# Minibinder variants against a helical transmembrane protein site

One tyrosine stands out on this target. It is the only aromatic residue at the binding site and the only one in a loop; the rest of the site is helical and mostly nonpolar, made of leucine, isoleucine, methionine, proline, alanine and glycine. The target is a eukaryotic transmembrane protein, and the sequence shown may be one domain of it. The binder is a 66-residue minibinder with three helices.

Structures and outcomes alike are computed here, so the effects described are plausible predictions that no experiment has confirmed.

Target sequence: MNPSIWFSIGGLSGAAAIGFGAFGGHGLQNRVKEAKMLENWKTASYYHLINSVALLLVPFSKYHHIAGPLLASGTLLFSGSLYAMVLTDNRKLGMITPIGGLAMMGGWAALGLGARLPPSFV

Starting binder: DEDVDLIFRITAKATVDFVDDDGDFDDEDVEEAFEVAKKAYKENGNPVAAVVSMVPFVFKKKKKKN

Co-folded model of the target and the binder:
């Protein structure tokens, strides 16, 4: 798989994360009043954005074929389950969140263990 | 590849620790989880499948110990 796809996914995902974070500060508060759920949404948007930045770096990892899928799926499961839980008030979705966390951990490990300098850094 | 093995060993240890409330799990349980992940990865080349298959395995093992 072409590793540059993860840079594109990371950039687009980052834009989405900023949008979701902005919604949490404005529109979501009209719909959701429970402080814990607003906190869960904020947590989701923070991890969503941080992992999007990590995805930008995936093309530079020797293990991009591991890091990319784990970061992307982990973000979807972690942040996606929290977003969905807040919007639907279905607390059972929080059971998916730890699986996403474990996937993200594997992705970050793959990113770091495969680190190398860009070919045209100089 | 030692780095690929390490990636899945870190994830396996984290998974076992996540479910291990009472200290019922040991290094052999971590090794078993790692082997499930490694087998799934070899069969599919899919790291998501490796993590997804390992997690239910550890949860089933938690139920057996209870």
């Amino acid at each position: 798989m072409n590793p540059s796809i993860w840079f594109s996914i990371g950039g687009l995902s980052g834009a989405a994360a900023i949008g979701f974070g902005a919604f949490g500060g404005h529109g979501l508060q009209n719909r959701v009043k429970e402080a814990k759920m607003l906190e869960n949404w904020k947590t989701a948007s923070y991890y969503h954005l941080i992992n999007s930045v990590a995805l930008l770096l995936v093309p530079f990892s020797k293990y991009h074929h591991i890091a990319g899928p784990l970061l992307a799926s982990g973000t979807l499961l972690f942040s996606g389950s929290l977003y969905a839980m807040v919007l639907t008030d279905n607390r059972k979705l929080g059971m998916i969140t730890p699986i996403g966390g474990l996937a993200m951990m594997g992705g970050w490990a793959a990113l770091g263990l495969g680190a190398r300098l860009p070919p045209s850094f100089v | 590849d030692e780095d690929v093995d390490l990636i899945f060993r870190i994830t396996a240890k984290a998974t076992v620790d996540f479910v291990d409330d009472d200290g019922d799990f040991d290094d052999e349980d971590v090794e078993e989880a790692f082997e499930v992940a490694k087998k799934a990865y070899k069969e599919n080349g899919n790291p998501v499948a490796a993590v997804v298959s390992m997690v239910p395995f550890v949860f089933k093992k938690k139920k057996k110990k209870n």

The tyrosine is the target's Tyr63. In the starting model, the binder's Asp1 and Asp3 both hydrogen-bond to it and lie against it. Binder helix 1 then runs along the target's Ile66, Leu102, Met105, Ala110 and Leu113, with Phe18 near its far end against Pro98. Helix 2 adds Tyr41, against Ile66. Helix 3 brings Pro47, Val48 and Val51 to a patch formed by the target's Ile66, Pro69, Leu70, Ser73 and Ala103.

Each variant below is compared with the parent, meaning the best design so far.

## 1. T15A

This mutation is in binder helix 1, where Thr15 rests against the target's Leu102. Alanine removes the hydroxyl and shortens the side chain.

With T15A, the affinity of the binder for the target is predicted to rise. Ala15 still meets Leu102, and the binder's Ile10 gains a contact with the target's Met105. A likely reason is that a nonpolar side chain suits Leu102 better than one carrying a hydroxyl. T15A is carried forward into the parent.

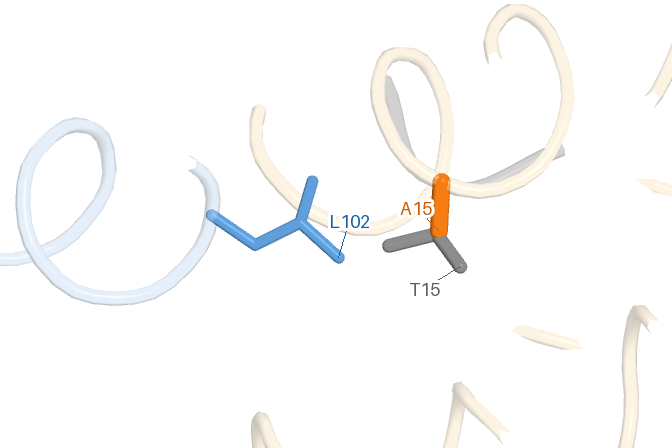
Close-up of T15A, with the old side chain in gray, the new one in orange and the target's Leu102 in blue. These views use one predicted model apiece and draw its polar contacts as dashes; some don't hold up in repeat predictions, and the text doesn't count them.

## 2. V4I

Val4 sits near the start of binder helix 1, against the target's Tyr63 and Ile66. Isoleucine keeps the branched, nonpolar character and adds one carbon.

In the V4I variant, the binder's hold on the target is predicted to be about unchanged. Ile4 meets the same two residues, Tyr63 and Ile66. The extra carbon probably adds little because the chemistry of the contact is the same. The parent keeps Val4.

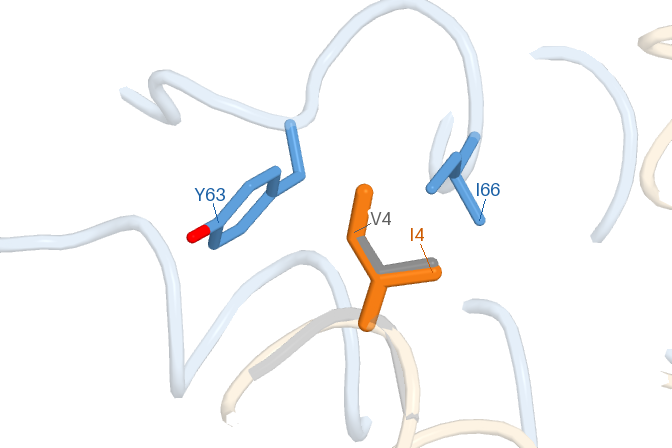
Close-up of V4I beside the target's Tyr63 and Ile66.

## 3. F18L/P47T/V51L

Three mutations arrive together. In the parent, Phe18 on helix 1 lies against the target's Pro98. On helix 3, Pro47 covers Ile66, Pro69 and Leu70, while Val51 meets Leu70 and Leu102. The variant puts leucine at 18, threonine at 47 and leucine at 51.

Affinity annotation (F18L/P47T/V51L): a large predicted decline from the parent. The model does not place this variant reliably on the target, so its new contacts cannot be read. Threonine does bring a polar group to a nonpolar patch, which may contribute, but the three mutations are not separated and none can be singled out. The parent stands.

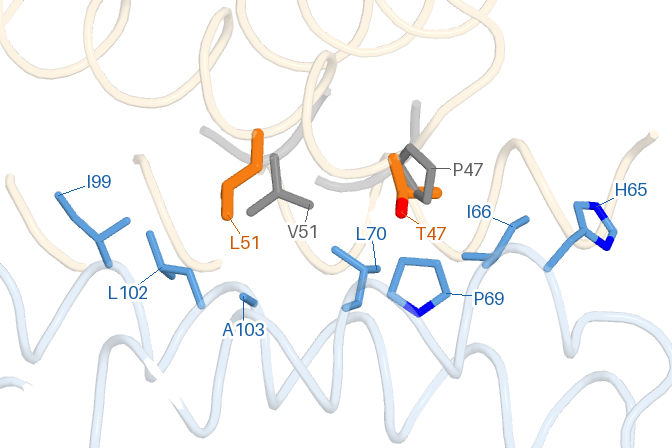
Close-up of P47T and V51L, with the target's His65, Ile66, Pro69, Leu70, Ile99, Leu102 and Ala103.

## 4. T11V

Thr11 is on helix 1, one turn before position 15. In the parent it only grazes the target's Leu102, Met105 and Gly106. Valine is close to threonine in size and shape, but has a methyl group in place of the hydroxyl.

Once T11V is introduced, the interaction between this binder and the target is expected to strengthen. Val11 now makes a firm contact with Leu102. The likely gain is in polarity: the size hardly changes, while the side chain becomes fully nonpolar beside a nonpolar neighbor. T11V joins T15A in the parent.

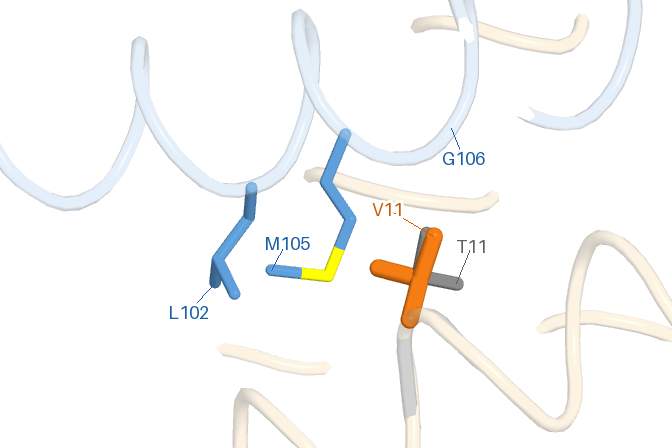
Close-up of T11V near the target's Leu102, Met105 and Gly106.

## 5. V48Y

Val48 is on binder helix 3, where it touches the target's Pro69 and Ser73. Tyrosine is much larger, aromatic, and ends in a hydroxyl.

Comment attached to V48Y: in the model, it seems to hurt binding badly. Tyr48 still reaches Ser73 but loses Pro69. Elsewhere on the same helix, Val51 loses Leu102 and Val55 loses the target's Ile99. The bulk of the ring is a probable cause, since neighbors that were not mutated lose their contacts as well. The parent keeps Val48.

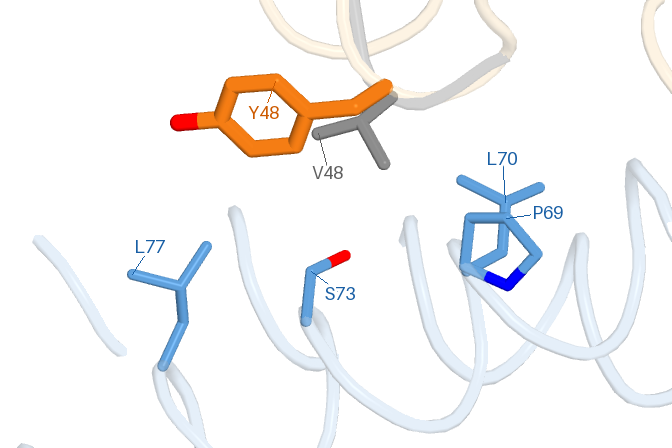
Close-up of V48Y, with the target's Pro69, Leu70, Ser73 and Leu77.

## 6. V52I

Val52, also on helix 3, makes only a glancing contact with the target's Ile99. The mutation adds one carbon to a side chain that stays nonpolar.

With V52I, the affinity of the binder for the target is predicted to stay about where it was. Ile52 grazes Ile99 just as valine did. The added carbon evidently does not turn this into a firm contact, which may be why nothing changes. The mutation is not carried forward.

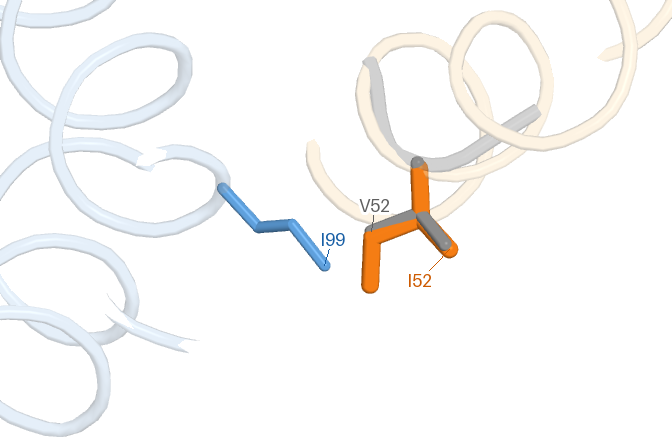
Close-up of V52I beside the target's Ile99.

## 7. A40T

Ala40 is on binder helix 2 and has no lasting contact with the target. Threonine is larger and brings a hydroxyl.

In the A40T variant, the binder's hold on the target is predicted to be about the same. Thr40 finds no lasting contact either. A side chain outside the interface would be expected to have little direct effect, and that fits this result. The parent keeps Ala40.

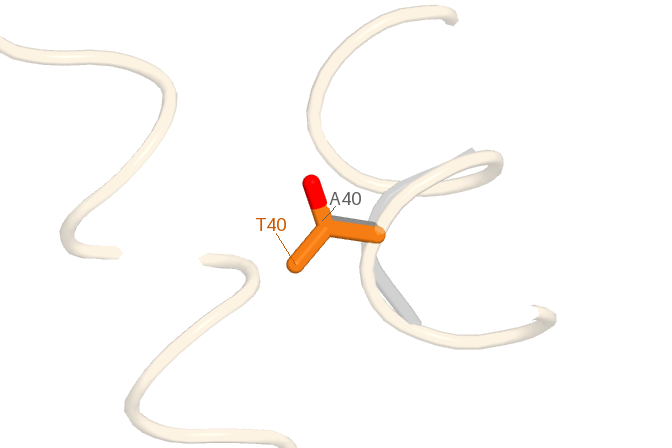
Close-up of A40T, where no target residue is close enough to be drawn.

## 8. F18A

Here Phe18 is changed on its own. Its aromatic ring lies against the target's Pro98, and alanine removes nearly all of that side chain.

Affinity annotation (F18A): no real departure from the parent is predicted. Ala18 has no lasting contact with the target, so the touch on Pro98 disappears at no visible cost. The ring probably contributes little to predicted binding, even though it appears among the contacts. Phe18 stays in the parent.

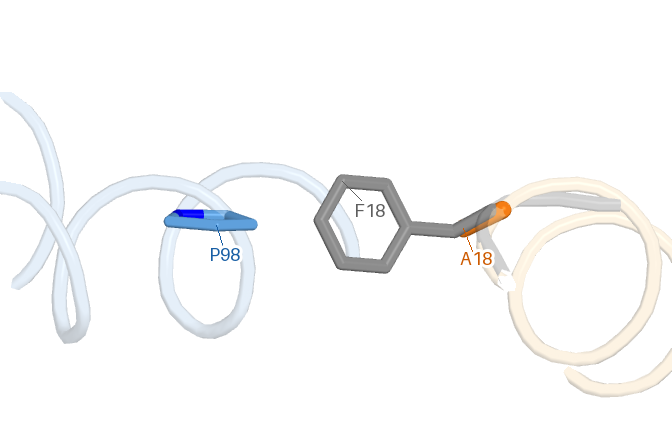
Close-up of F18A near the target's Pro98.

## 9. A14T

Ala14 is on helix 1, next to the earlier T15A change, and rests against the target's Met105. Threonine adds both bulk and a hydroxyl.

Once A14T is introduced, the interaction between this binder and the target is expected to weaken. Thr14 keeps Met105 and even adds Leu102, so the contacts alone do not explain the loss. One plausible reason is the hydroxyl, which is poorly matched to these two nonpolar side chains. The parent keeps Ala14.

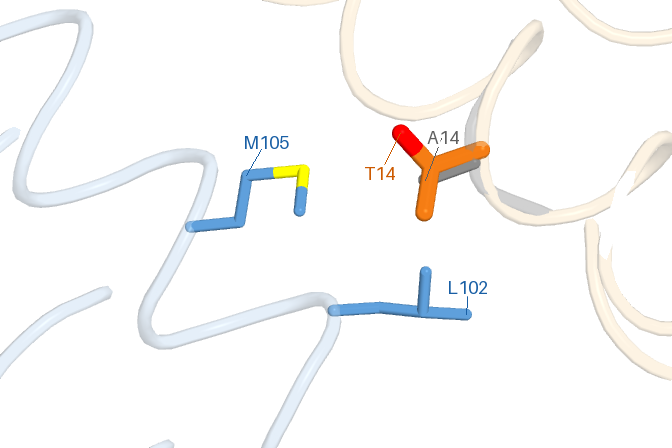
Close-up of A14T between the target's Leu102 and Met105.

## 10. D3V/V11I/F18M

This variant changes helix 1 in three places. Asp3 hydrogen-bonds to the target's Tyr63 and lies against it, Val11 meets Leu102, and Phe18 meets Pro98. They become valine, isoleucine and methionine.

Comment attached to D3V/V11I/F18M: it seems, by prediction, to hurt binding. Val3 still touches Tyr63 and adds Leu113, but the hydrogen bond is gone. Ile11 moves from Leu102 to Gly106, while Met18 keeps Pro98 and adds Leu102. Among the unmutated residues, Val55 gains Leu102, but Ile7 loses Tyr63, Ile10 loses Met105 and Ala15 loses Leu102. Losing the acid's hydrogen bond may be part of the cost, though the variant does not isolate it. All three mutations are dropped.

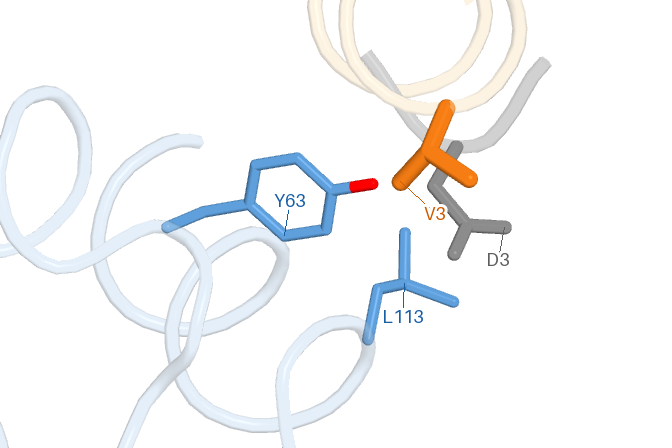
Close-up of D3V, with the target's Tyr63 and Leu113.

## 11. D3Y/I10V/A15F

Asp3 again starts from its hydrogen bond and close contact with Tyr63. Ile10 rests against Met105, and Ala15 against Leu102. The mutations bring tyrosine to 3, valine to 10 and phenylalanine to 15.

With D3Y/I10V/A15F, the affinity of the binder for the target is predicted to fall sharply. Tyr3 hydrogen-bonds to Tyr63 through its backbone and also touches Leu113. Val10 is left with a faint contact to Met105. Phe15 still meets Leu102, but Val11 no longer does. Asp1 gains a salt bridge with the target's Lys62, which evidently does not make up for the rest. Phenylalanine's bulk at position 15 may crowd out Val11, but the share of each mutation is unknown. The parent is unchanged.

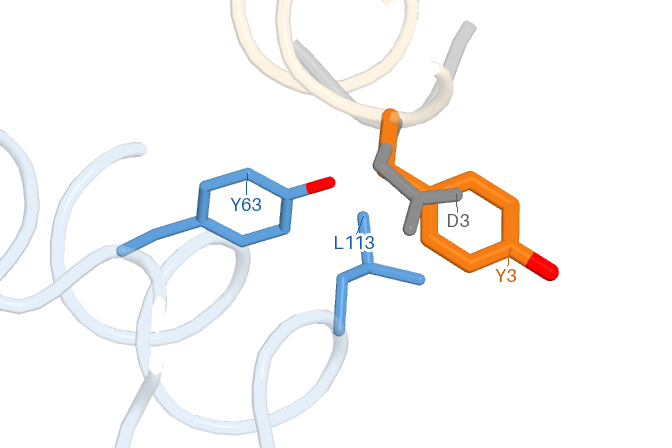
Close-up of D3Y, with the target's Tyr63 and Leu113.

## 12. V4A/I7R/F18Y

Val4 touches the target's Tyr63 and Ile66. Ile7 is more central, meeting Tyr63, Ile66, Gly106, Ala109 and Ala110. Phe18 lies against Pro98. The variant has alanine at 4, arginine at 7 and tyrosine at 18.

In the V4A/I7R/F18Y variant, the binder's hold on the target is predicted to be far weaker. The binding pose is too uncertain for any new contacts to be described. Arginine is a reasonable suspect, because it places a positive charge where a nonpolar side chain met mostly nonpolar neighbors. Still, the three mutations were only tried together. None is kept.

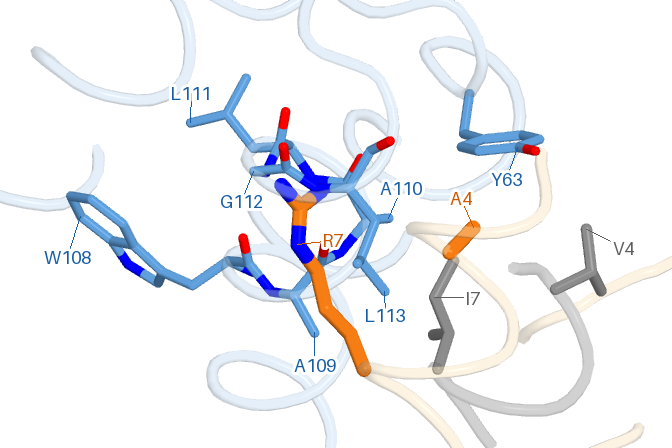
Close-up of I7R and V4A, with the variant laid onto the earlier design's pose and the target's Tyr63, Trp108, Ala109, Ala110, Leu111, Gly112 and Leu113 drawn.

## 13. F59R

Phe59 is toward the end of binder helix 3 and, in this parent, has no lasting contact with the target. Arginine replaces a nonpolar ring with a long, charged chain.

Affinity annotation (F59R): no clear departure from the parent is predicted. Arg59 only skims the target's Met95. Even a drastic change of chemistry can be neutral where the original side chain is not engaged, and that is the likely reading here. Phe59 remains.

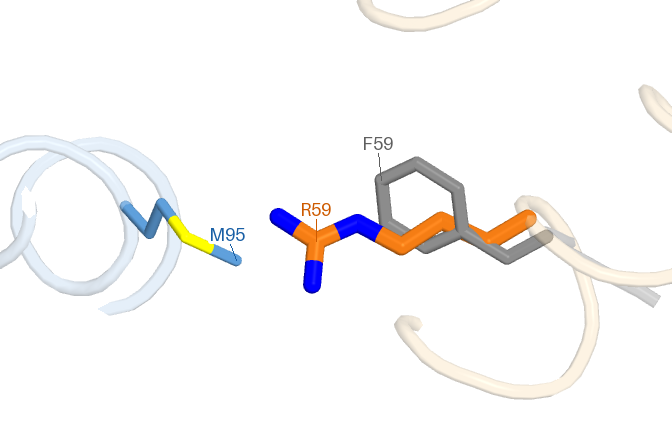
Close-up of F59R near the target's Met95.

## 14. L6A/V55A/P56L

Leu6 on helix 1 rests against the target's Leu113. On helix 3, Val55 touches Ile99, while Pro56 has no lasting contact. The mutations shorten positions 6 and 55 to alanine and put leucine at 56.

Once L6A/V55A/P56L is introduced, the interaction between this binder and the target is expected to strengthen. Ala6 keeps only a trace of the contact with Leu113. Ala55 still meets Ile99, and Leu56 comes lightly against it. The unmutated Phe59 now touches both Pro98 and Ile99. The smaller side chain at 55 may make room for that ring, but the gain belongs to the three mutations as a set. All three enter the parent, alongside T15A and T11V.

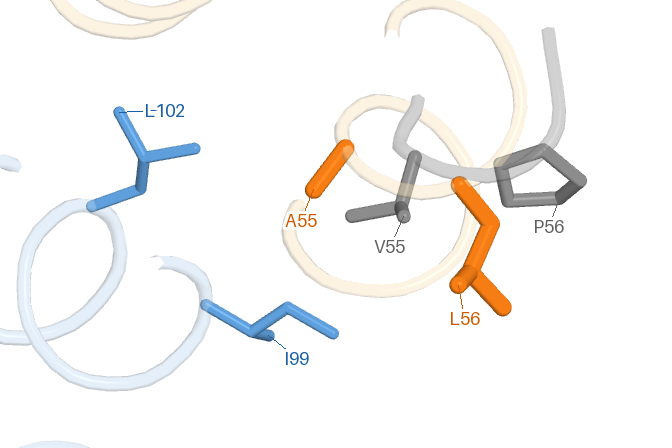
Close-up of V55A and P56L, with the target's Ile99 and Leu102.

## 15. F18Q

Phe18 still lies against the target's Pro98 in the new parent. Glutamine exchanges the aromatic ring for a flexible, polar, uncharged chain.

Comment attached to F18Q: it seems, in the model, not to matter for binding. Gln18 makes only slight contact with Pro98 and Leu102. As with alanine at this position, losing the ring has little predicted effect, so the Pro98 contact is probably not critical. The parent keeps Phe18.

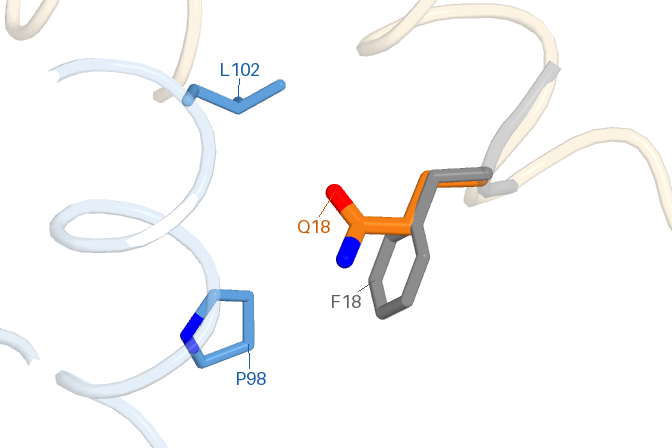
Close-up of F18Q, with the target's Pro98 and Leu102.

## 16. V52I

This mutation returns in a changed setting, because position 55 is now alanine and Phe59 reaches the target. Val52 itself still only grazes Ile99.

With V52I, the affinity of the binder for the target is again predicted to stay about level. Ile52 grazes Ile99 as before, while Phe59 gives up Pro98. That lost contact has no clear effect on the outcome, and the contacts do not show why. Val52 stays.

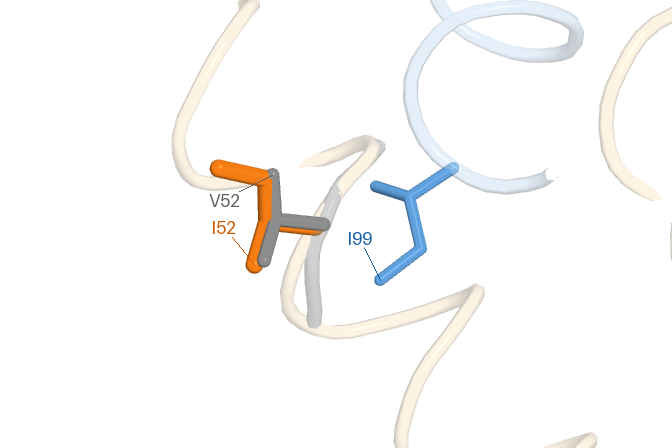
Close-up of V52I beside the target's Ile99.

## 17. V4I

Position 4 is also revisited in the new parent. Val4 still lies against the target's Tyr63 and Ile66, and isoleucine again adds one carbon.

In the V4I variant, the binder's hold on the target is predicted to be about unchanged, as it was in the earlier parent. Ile4 keeps both contacts. Two nonpolar side chains of such similar size are probably interchangeable here. The parent keeps Val4.

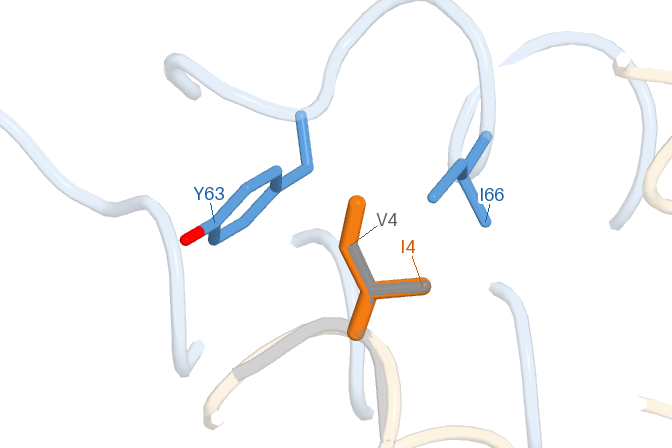
Close-up of V4I beside the target's Tyr63 and Ile66.

## The final design

The best design overall is the parent that carries T15A, T11V and L6A/V55A/P56L. Its predicted affinity is far better than that of the starting binder, and the model places its interface with confidence.

Final binder: DEDVDAIFRIVAKAAVDFVDDDGDFDDEDVEEAFEVAKKAYKENGNPVAAVVSMALFVFKKKKKKN

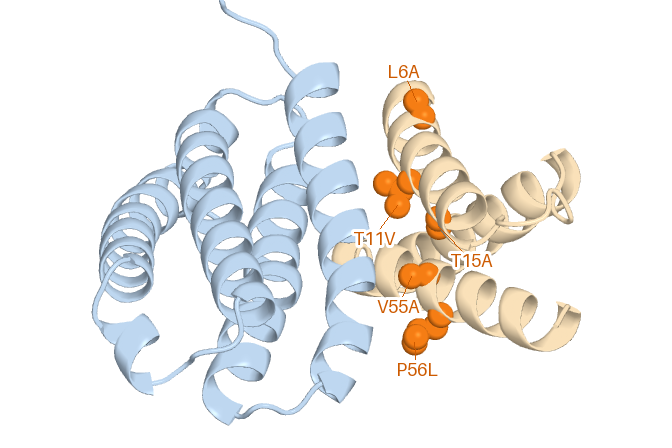
The whole final complex, with the target in pale blue, the binder in pale orange and the side chains that differ from the start shown as orange spheres.

## What this target wants from a binder

The predictions favor a mostly nonpolar binder face with an acidic end. At that end, Asp1 and Asp3 hydrogen-bond to the target's Tyr63. Both variants that replaced Asp3 are predicted to be worse, but each also carried other mutations, so keeping the acid is a sensible default and not an isolated finding.

Along helix 1, the clearest lesson is to keep hydroxyls away from Leu102 and Met105. Replacing threonine helps at 11 and at 15, and introducing it at 14 hurts. Valine suits position 11, and alanine suits 14 and 15. Phenylalanine at 15 appears only in a much weaker triple variant, so its own effect remains open. Position 4 accepts valine or isoleucine equally. Ile7 touches several target residues and is best left nonpolar, though the evidence against arginine there comes from a combined variant.

On helix 3, Val48 fits against Pro69 and Ser73, and tyrosine there is predicted to be costly. Pro47 and Val51 also cover the nonpolar patch around Leu70, but they were only changed together with Phe18, so their separate worth is unknown. Near Ile99, alanine at 55 and leucine at 56 belong to a helpful set that also includes alanine at 6, and in that set Phe59 reaches the target. Arginine at 59 was neutral before that contact existed, and has not been tried since.

Some positions leave room for other needs. Phe18 can become alanine or glutamine with little predicted change, and the single changes at 40 and 52 are also neutral. What the predictions advise against is extra bulk at 48 and a hydroxyl facing Leu102 and Met105. They also caution against counting contacts as if each were worth the same: A14T gains one and is still predicted to bind less well.